# Side-chain recognition between a minibinder and a DsrE family protein

The target was a bacterial DsrE family protein.

Target sequence: MDETKKYLYLVTHGVESPERSASPFFLATTAALMDHESTMVFTATASGLLKKGVAETIRMKTGGDGATLDFFINQAREAGVRFYVCAPSLDLVGCTVEDLIEIDGVVGGTALNEMAGEADVVISF

Starting minibinder sequence: GRRRRMSERVKKLKVRLYVAYFGSPERALRVLMDEFSEEELREILEYFAENYPAVRREAEEMLRELQ

All structures and effects on binding described here were computed, and none has been tested by experiment.

## The first helix and the adjoining loop

The first mutant carried L17->F in the binder's first helix, where leucine had rested against target F26, T29 and F72. The variant showed greatly reduced predicted binding relative to the starting design, which remained the baseline. It could not be placed reliably on the target, perhaps because the rigid phenyl ring was too bulky for the site.

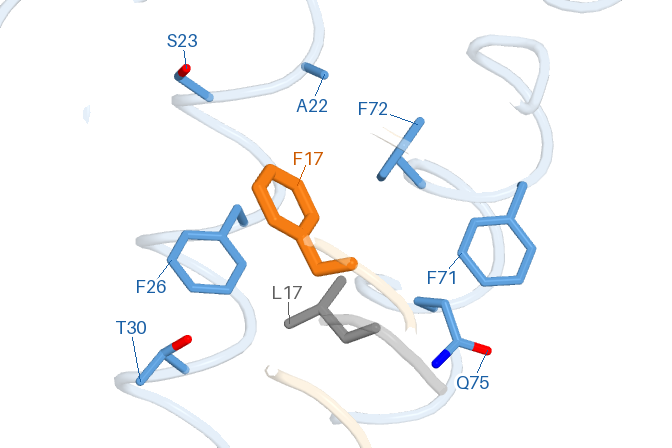
L17->F is shown near target F26, T30 and F72, with the old side chain gray, the new one orange and target residues blue. These views use one predicted model apiece and draw its polar contacts as dashes; the text follows the consensus of the predictions, so the two can differ.

L13->Y replaced a leucine one turn away that touched target L33 and E78. This binder was predicted to underperform the baseline. Tyrosine lay against E78 and hydrogen-bonded to it but lost L33, suggesting that the new bond did not repay the lost nonpolar contact.

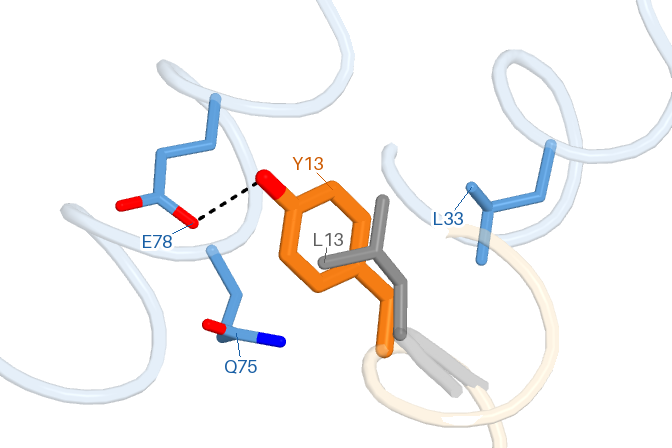
L13->Y is shown with target L33, Q75 and E78.

K14->M changed the next helix residue, a lysine lying against target L33. The substitution enhanced predicted affinity and entered the baseline. Methionine kept L33 and also reached target M34, and its flexible, uncharged chain probably suited these hydrophobic neighbors better.

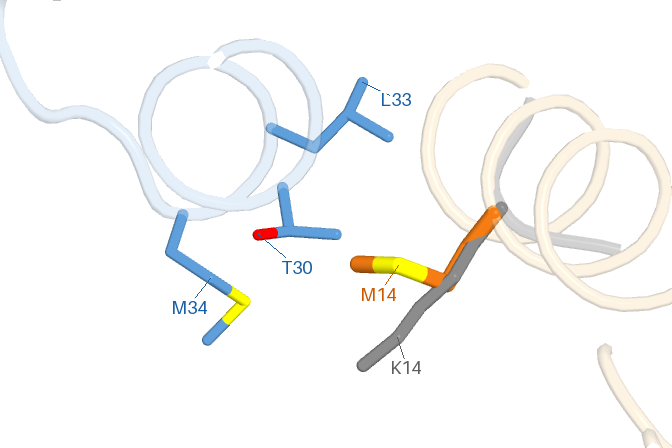
K14->M is shown with target T30, L33 and M34.

G23->N altered the loop after the helix, where glycine only grazed target T62, G63 and G64. The prediction was a far poorer binder than the baseline. No dependable bound arrangement emerged, so contacts could not explain the loss, although the loop may have needed glycine's backbone freedom.

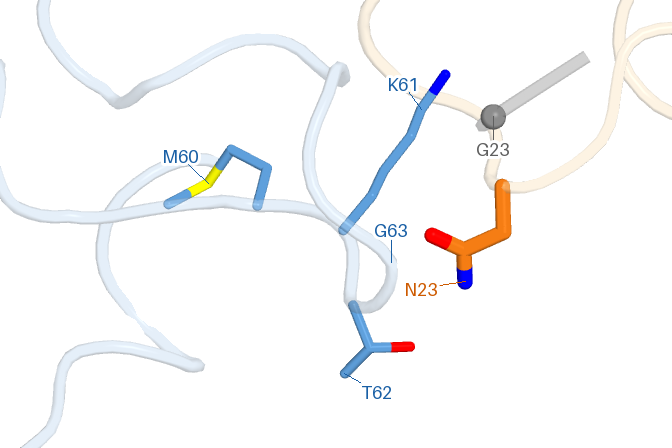
G23->N is shown with target K61, T62 and G63.

L17->H put a polar ring in place of the leucine that met target F26, T29 and F72. The variant showed reduced binding in the model. Histidine retained F26 and T29, touched Q75 and hydrogen-bonded to T30, but it lost F72, and binder Y18 lost its contact with target T30. The polar bond was apparently a poor exchange for that packing.

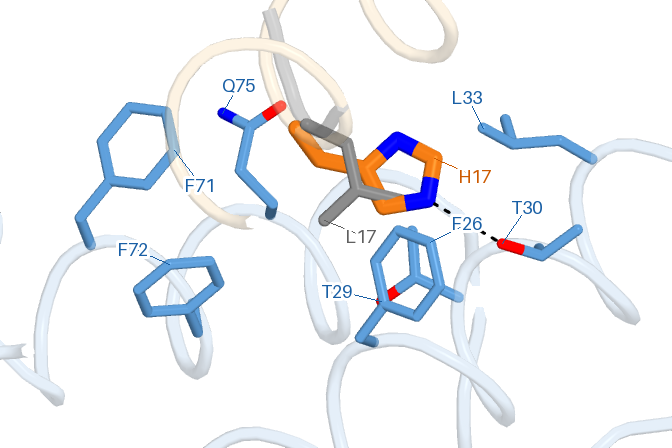
L17->H is shown with target F26, T29, T30, F72 and Q75.

R16->L replaced a helix arginine in marginal contact with target F71 and Q75. The resulting binder was predicted to fall far short of the baseline. Its position on the target was uncertain, and the arginine's sparse contacts did not account for so large an effect.

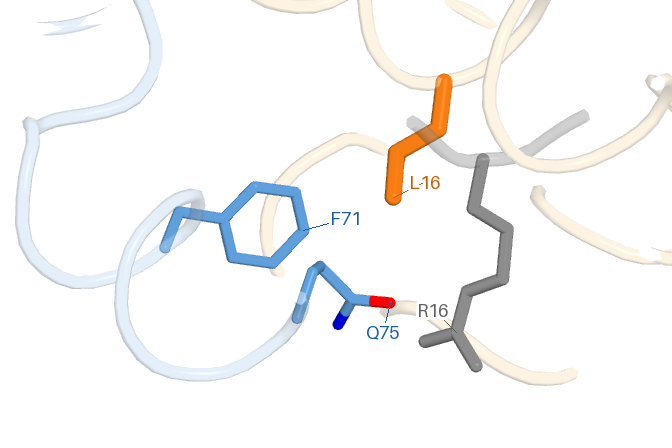
R16->L is shown with target F71 and Q75.

G23->A added just a methyl group to the loop glycine that skirted target T62, G63 and G64. The substitution sharply reduced predicted affinity, and no reliable complex was obtained. Since alanine and asparagine both fared badly, the turn probably required either a conformation favored by glycine or the absence of a side chain.

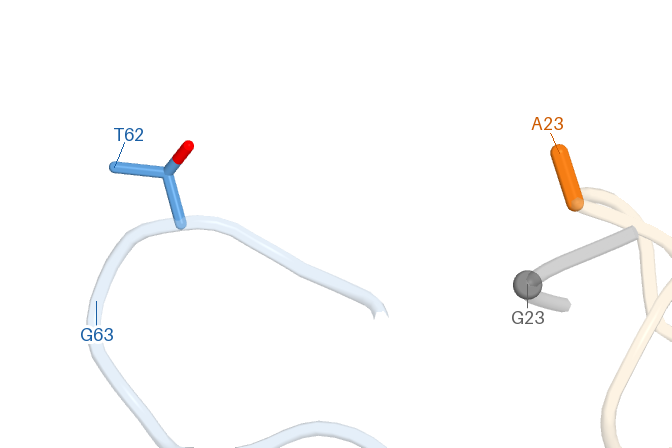
G23->A is shown with target T62 and G63.

L13->Q introduced a flexible amide where leucine contacted target L33 and E78. The model indicated a better binder, and Q13 joined M14 in the baseline. Glutamine preserved both contacts and hydrogen-bonded to the backbone and side chain of target Q75. Elsewhere, binder R4 gained packing against target D35 and binder L17 against Q75, while binder R9 lost its bond to the E78 backbone. Unlike tyrosine, glutamine added polar bonds without giving up L33, which may explain the difference.

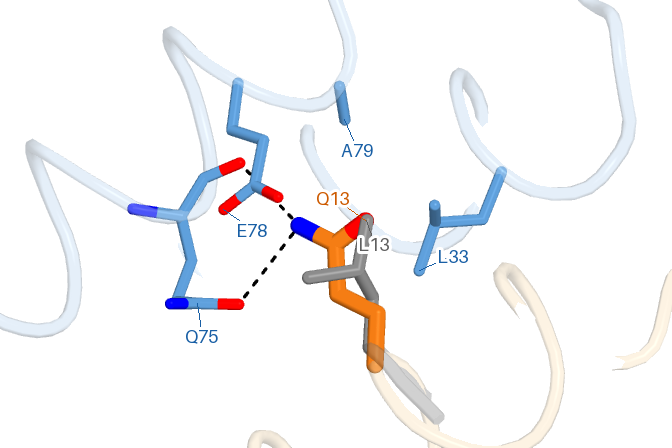
L13->Q is shown with target L33, Q75, E78 and A79.

## The periphery and the aromatic patch

R57->A removed an arginine in the binder's fourth helix that had no persistent contact with the target. The variant showed essentially unchanged predicted binding and was not retained. Alanine made no lasting contact either, as expected away from the interface.

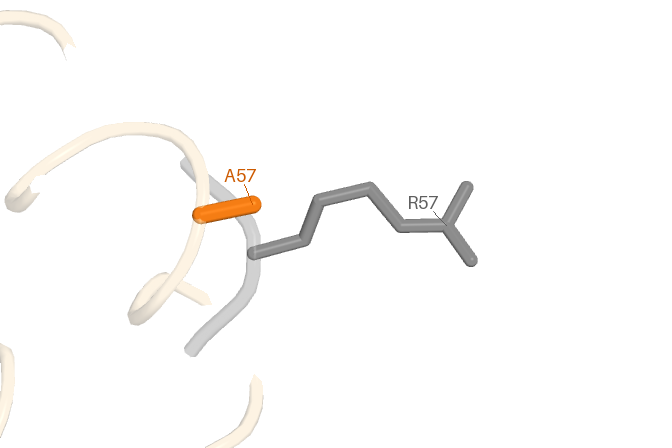
R57->A is shown with no target residue close enough to draw.

F22->Y added a hydroxyl to a ring at the end of the first helix that leaned on target F26. This binder roughly matched the baseline in the model and was set aside. Tyrosine made the same contact, suggesting that the hydroxyl contributed little.

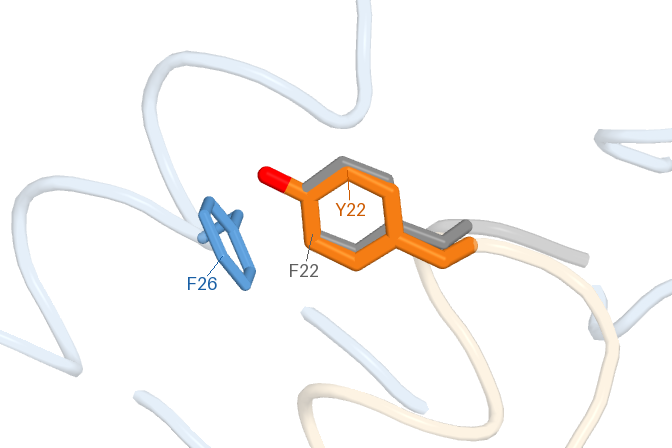
F22->Y is shown with target F26.

R4->F changed the binder's N-terminal loop, where arginine lay against target D35, formed a salt bridge with it and made a backbone hydrogen bond to target D2. The substitution was about neutral for predicted affinity and was not kept. Phenylalanine traded those interactions for packing against target M34, possibly an even exchange.

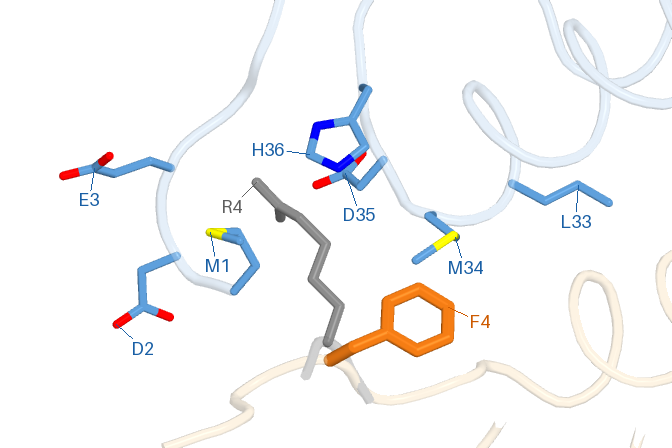
R4->F is shown with target D2, M34 and D35.

L17->F was tried again, now alongside binder Q13 and M14, with the leucine touching target F26, T29, F72 and Q75. The mutant was expected to be a much poorer binder than the baseline. Again no trustworthy placement was found, consistent with a site too confined for phenylalanine in either background.

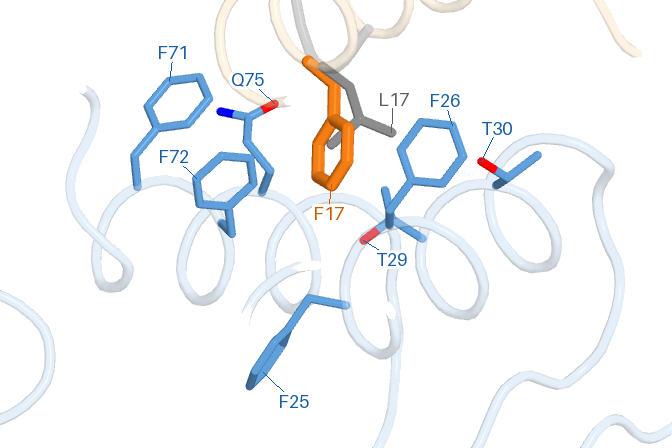
L17->F is shown with target F26, T29, F72 and Q75.

G1->K put a charged side chain on the binder's first residue, which had only brushed target D2. The variant showed about the same computed binding, and the baseline stood. Lysine found no steady partner, and binder R4 lost its packing and salt bridge with target D35, hinting that this pairing mattered little.

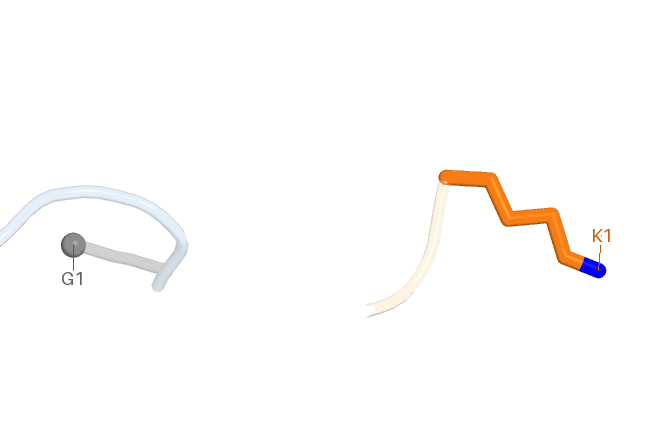
G1->K is shown with the old binder overlaid on the new pose and no target residue near enough to draw.

A20->Y enlarged a first-helix alanine that sat against target F71 and F72. The binder carrying it was predicted to perform much like the baseline and was not adopted. Tyrosine kept both contacts and reached target A67, so there seemed to be room for a ring but little reward for it.

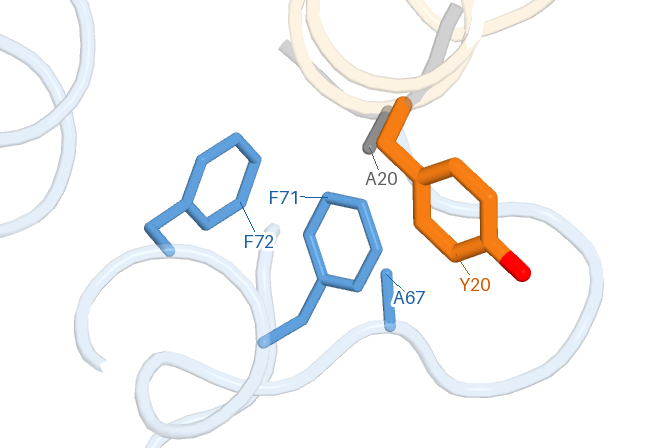
A20->Y is shown with target A67, F71 and F72.

L17->D placed a carboxylate where leucine nestled among target F26, T29, F72 and Q75. The substitution greatly reduced predicted affinity. Aspartate held only F26 and Q75. Binder Q13 exchanged a side-chain hydrogen bond to Q75 for one from its own backbone, and binder M6 gained contact with target L33. Lost packing and the cost of burying a charge were the likely causes.

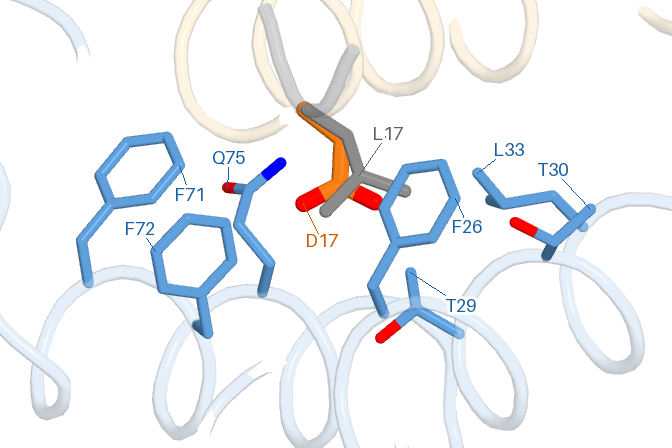
L17->D is shown with target F26, T29, F72 and Q75.

L17->A shortened that same leucine, with its contacts to target F26, T29, F72 and Q75, to a methyl group. The prediction was a poorer binder than the baseline. Alanine packed only against F26, and although its backbone hydrogen-bonded to Q75, binder Q13 lost its own bonds to that residue. The site was probably underfilled, though spared the added penalty of aspartate's charge.

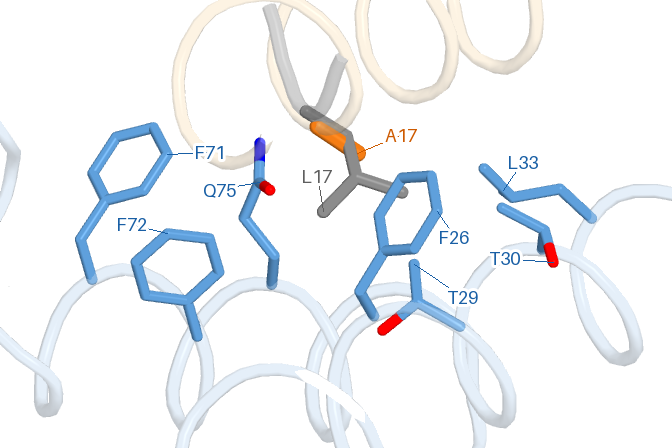
L17->A is shown with target F26, T29, F72 and Q75.

## The N-terminal side of the interface

R3->T replaced a binder loop arginine that made only glancing contact with target D2. The variant showed little change in predicted binding and was not carried forward. Threonine had no stable target contact, suggesting that the arginine's had been dispensable.

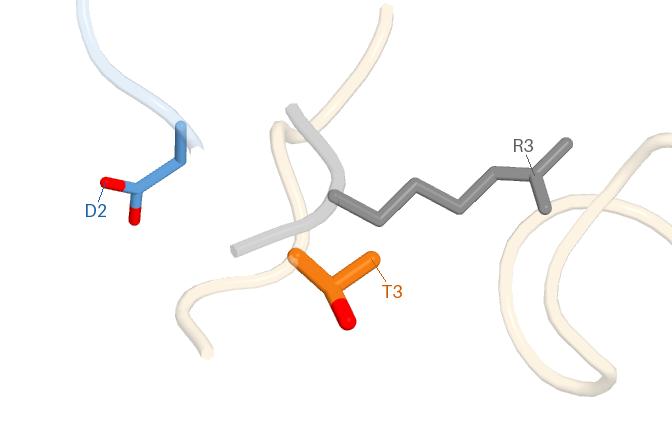
R3->T is shown with target D2.

R3->K preserved the positive charge at the same position, on the fringe of target D2. This binder was computed to be about level with the baseline, which stayed in place. Lysine likewise only skimmed D2, and binder R4 lost its packing against target D35 at no evident cost.

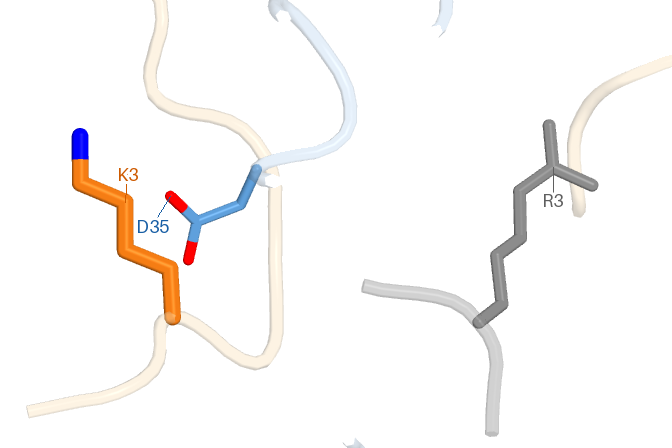
R3->K is shown with target D35, with the old binder overlaid on the new pose.

V10->N put a small amide in place of a first-helix valine that touched target L33. The substitution enhanced predicted affinity and was retained. Asparagine stayed against L33 and hydrogen-bonded to its backbone, while binder R4 lost its packing and salt bridge with target D35. A bond anchored in the helix may have been worth more than an ion pair from the loop.

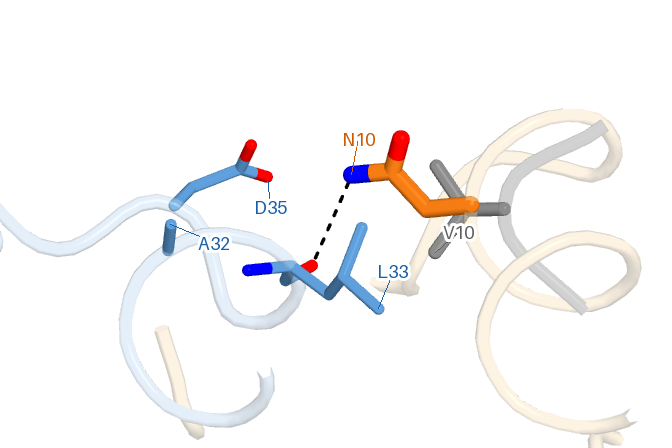
V10->N is shown with target A32, L33 and D35.

## The interface as a whole

The best design combined V10->N, L13->Q and K14->M. It was predicted to bind far better than the starting design, and its interface was modeled with confidence.

Final sequence: GRRRRMSERNKKQMVRLYVAYFGSPERALRVLMDEFSEEELREILEYFAENYPAVRREAEEMLRELQ

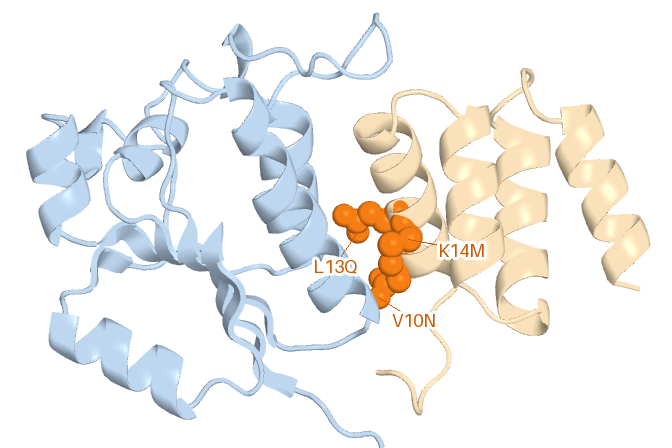
The final complex is shown with the target pale blue, the binder pale orange and the side chains that differ from the start as orange spheres.

The predictions favored a binder helix presenting a hydrophobic face to target F26, F71 and F72. Binder position 17 was best served by leucine, a medium-sized aliphatic residue, over aromatic, polar, charged or small replacements. Around it, binder Y18 met target F26 and T30, and binder Y21 lay against target A22, S23, F26 and F72 while hydrogen-bonding to S23, although neither tyrosine was varied. Binder A20 and F22 each tolerated tyrosine without gain.

Near target L33, the predictions favored side chains that kept this contact and added another. Binder N10 bonded to the L33 backbone, and binder Q13 to target Q75. Methionine was preferred to lysine at binder position 14, and in the final complex it lay against target T30 and L33, with binder M6 covering target M34.

Substitutions at binder positions 1, 3, 4 and 57 offered no predicted advantage. The changes to avoid in the binder, according to the models, were replacing L17, placing tyrosine at 13 or leucine at 16, and giving G23 a side chain, even though R16 and G23 scarcely reached the target.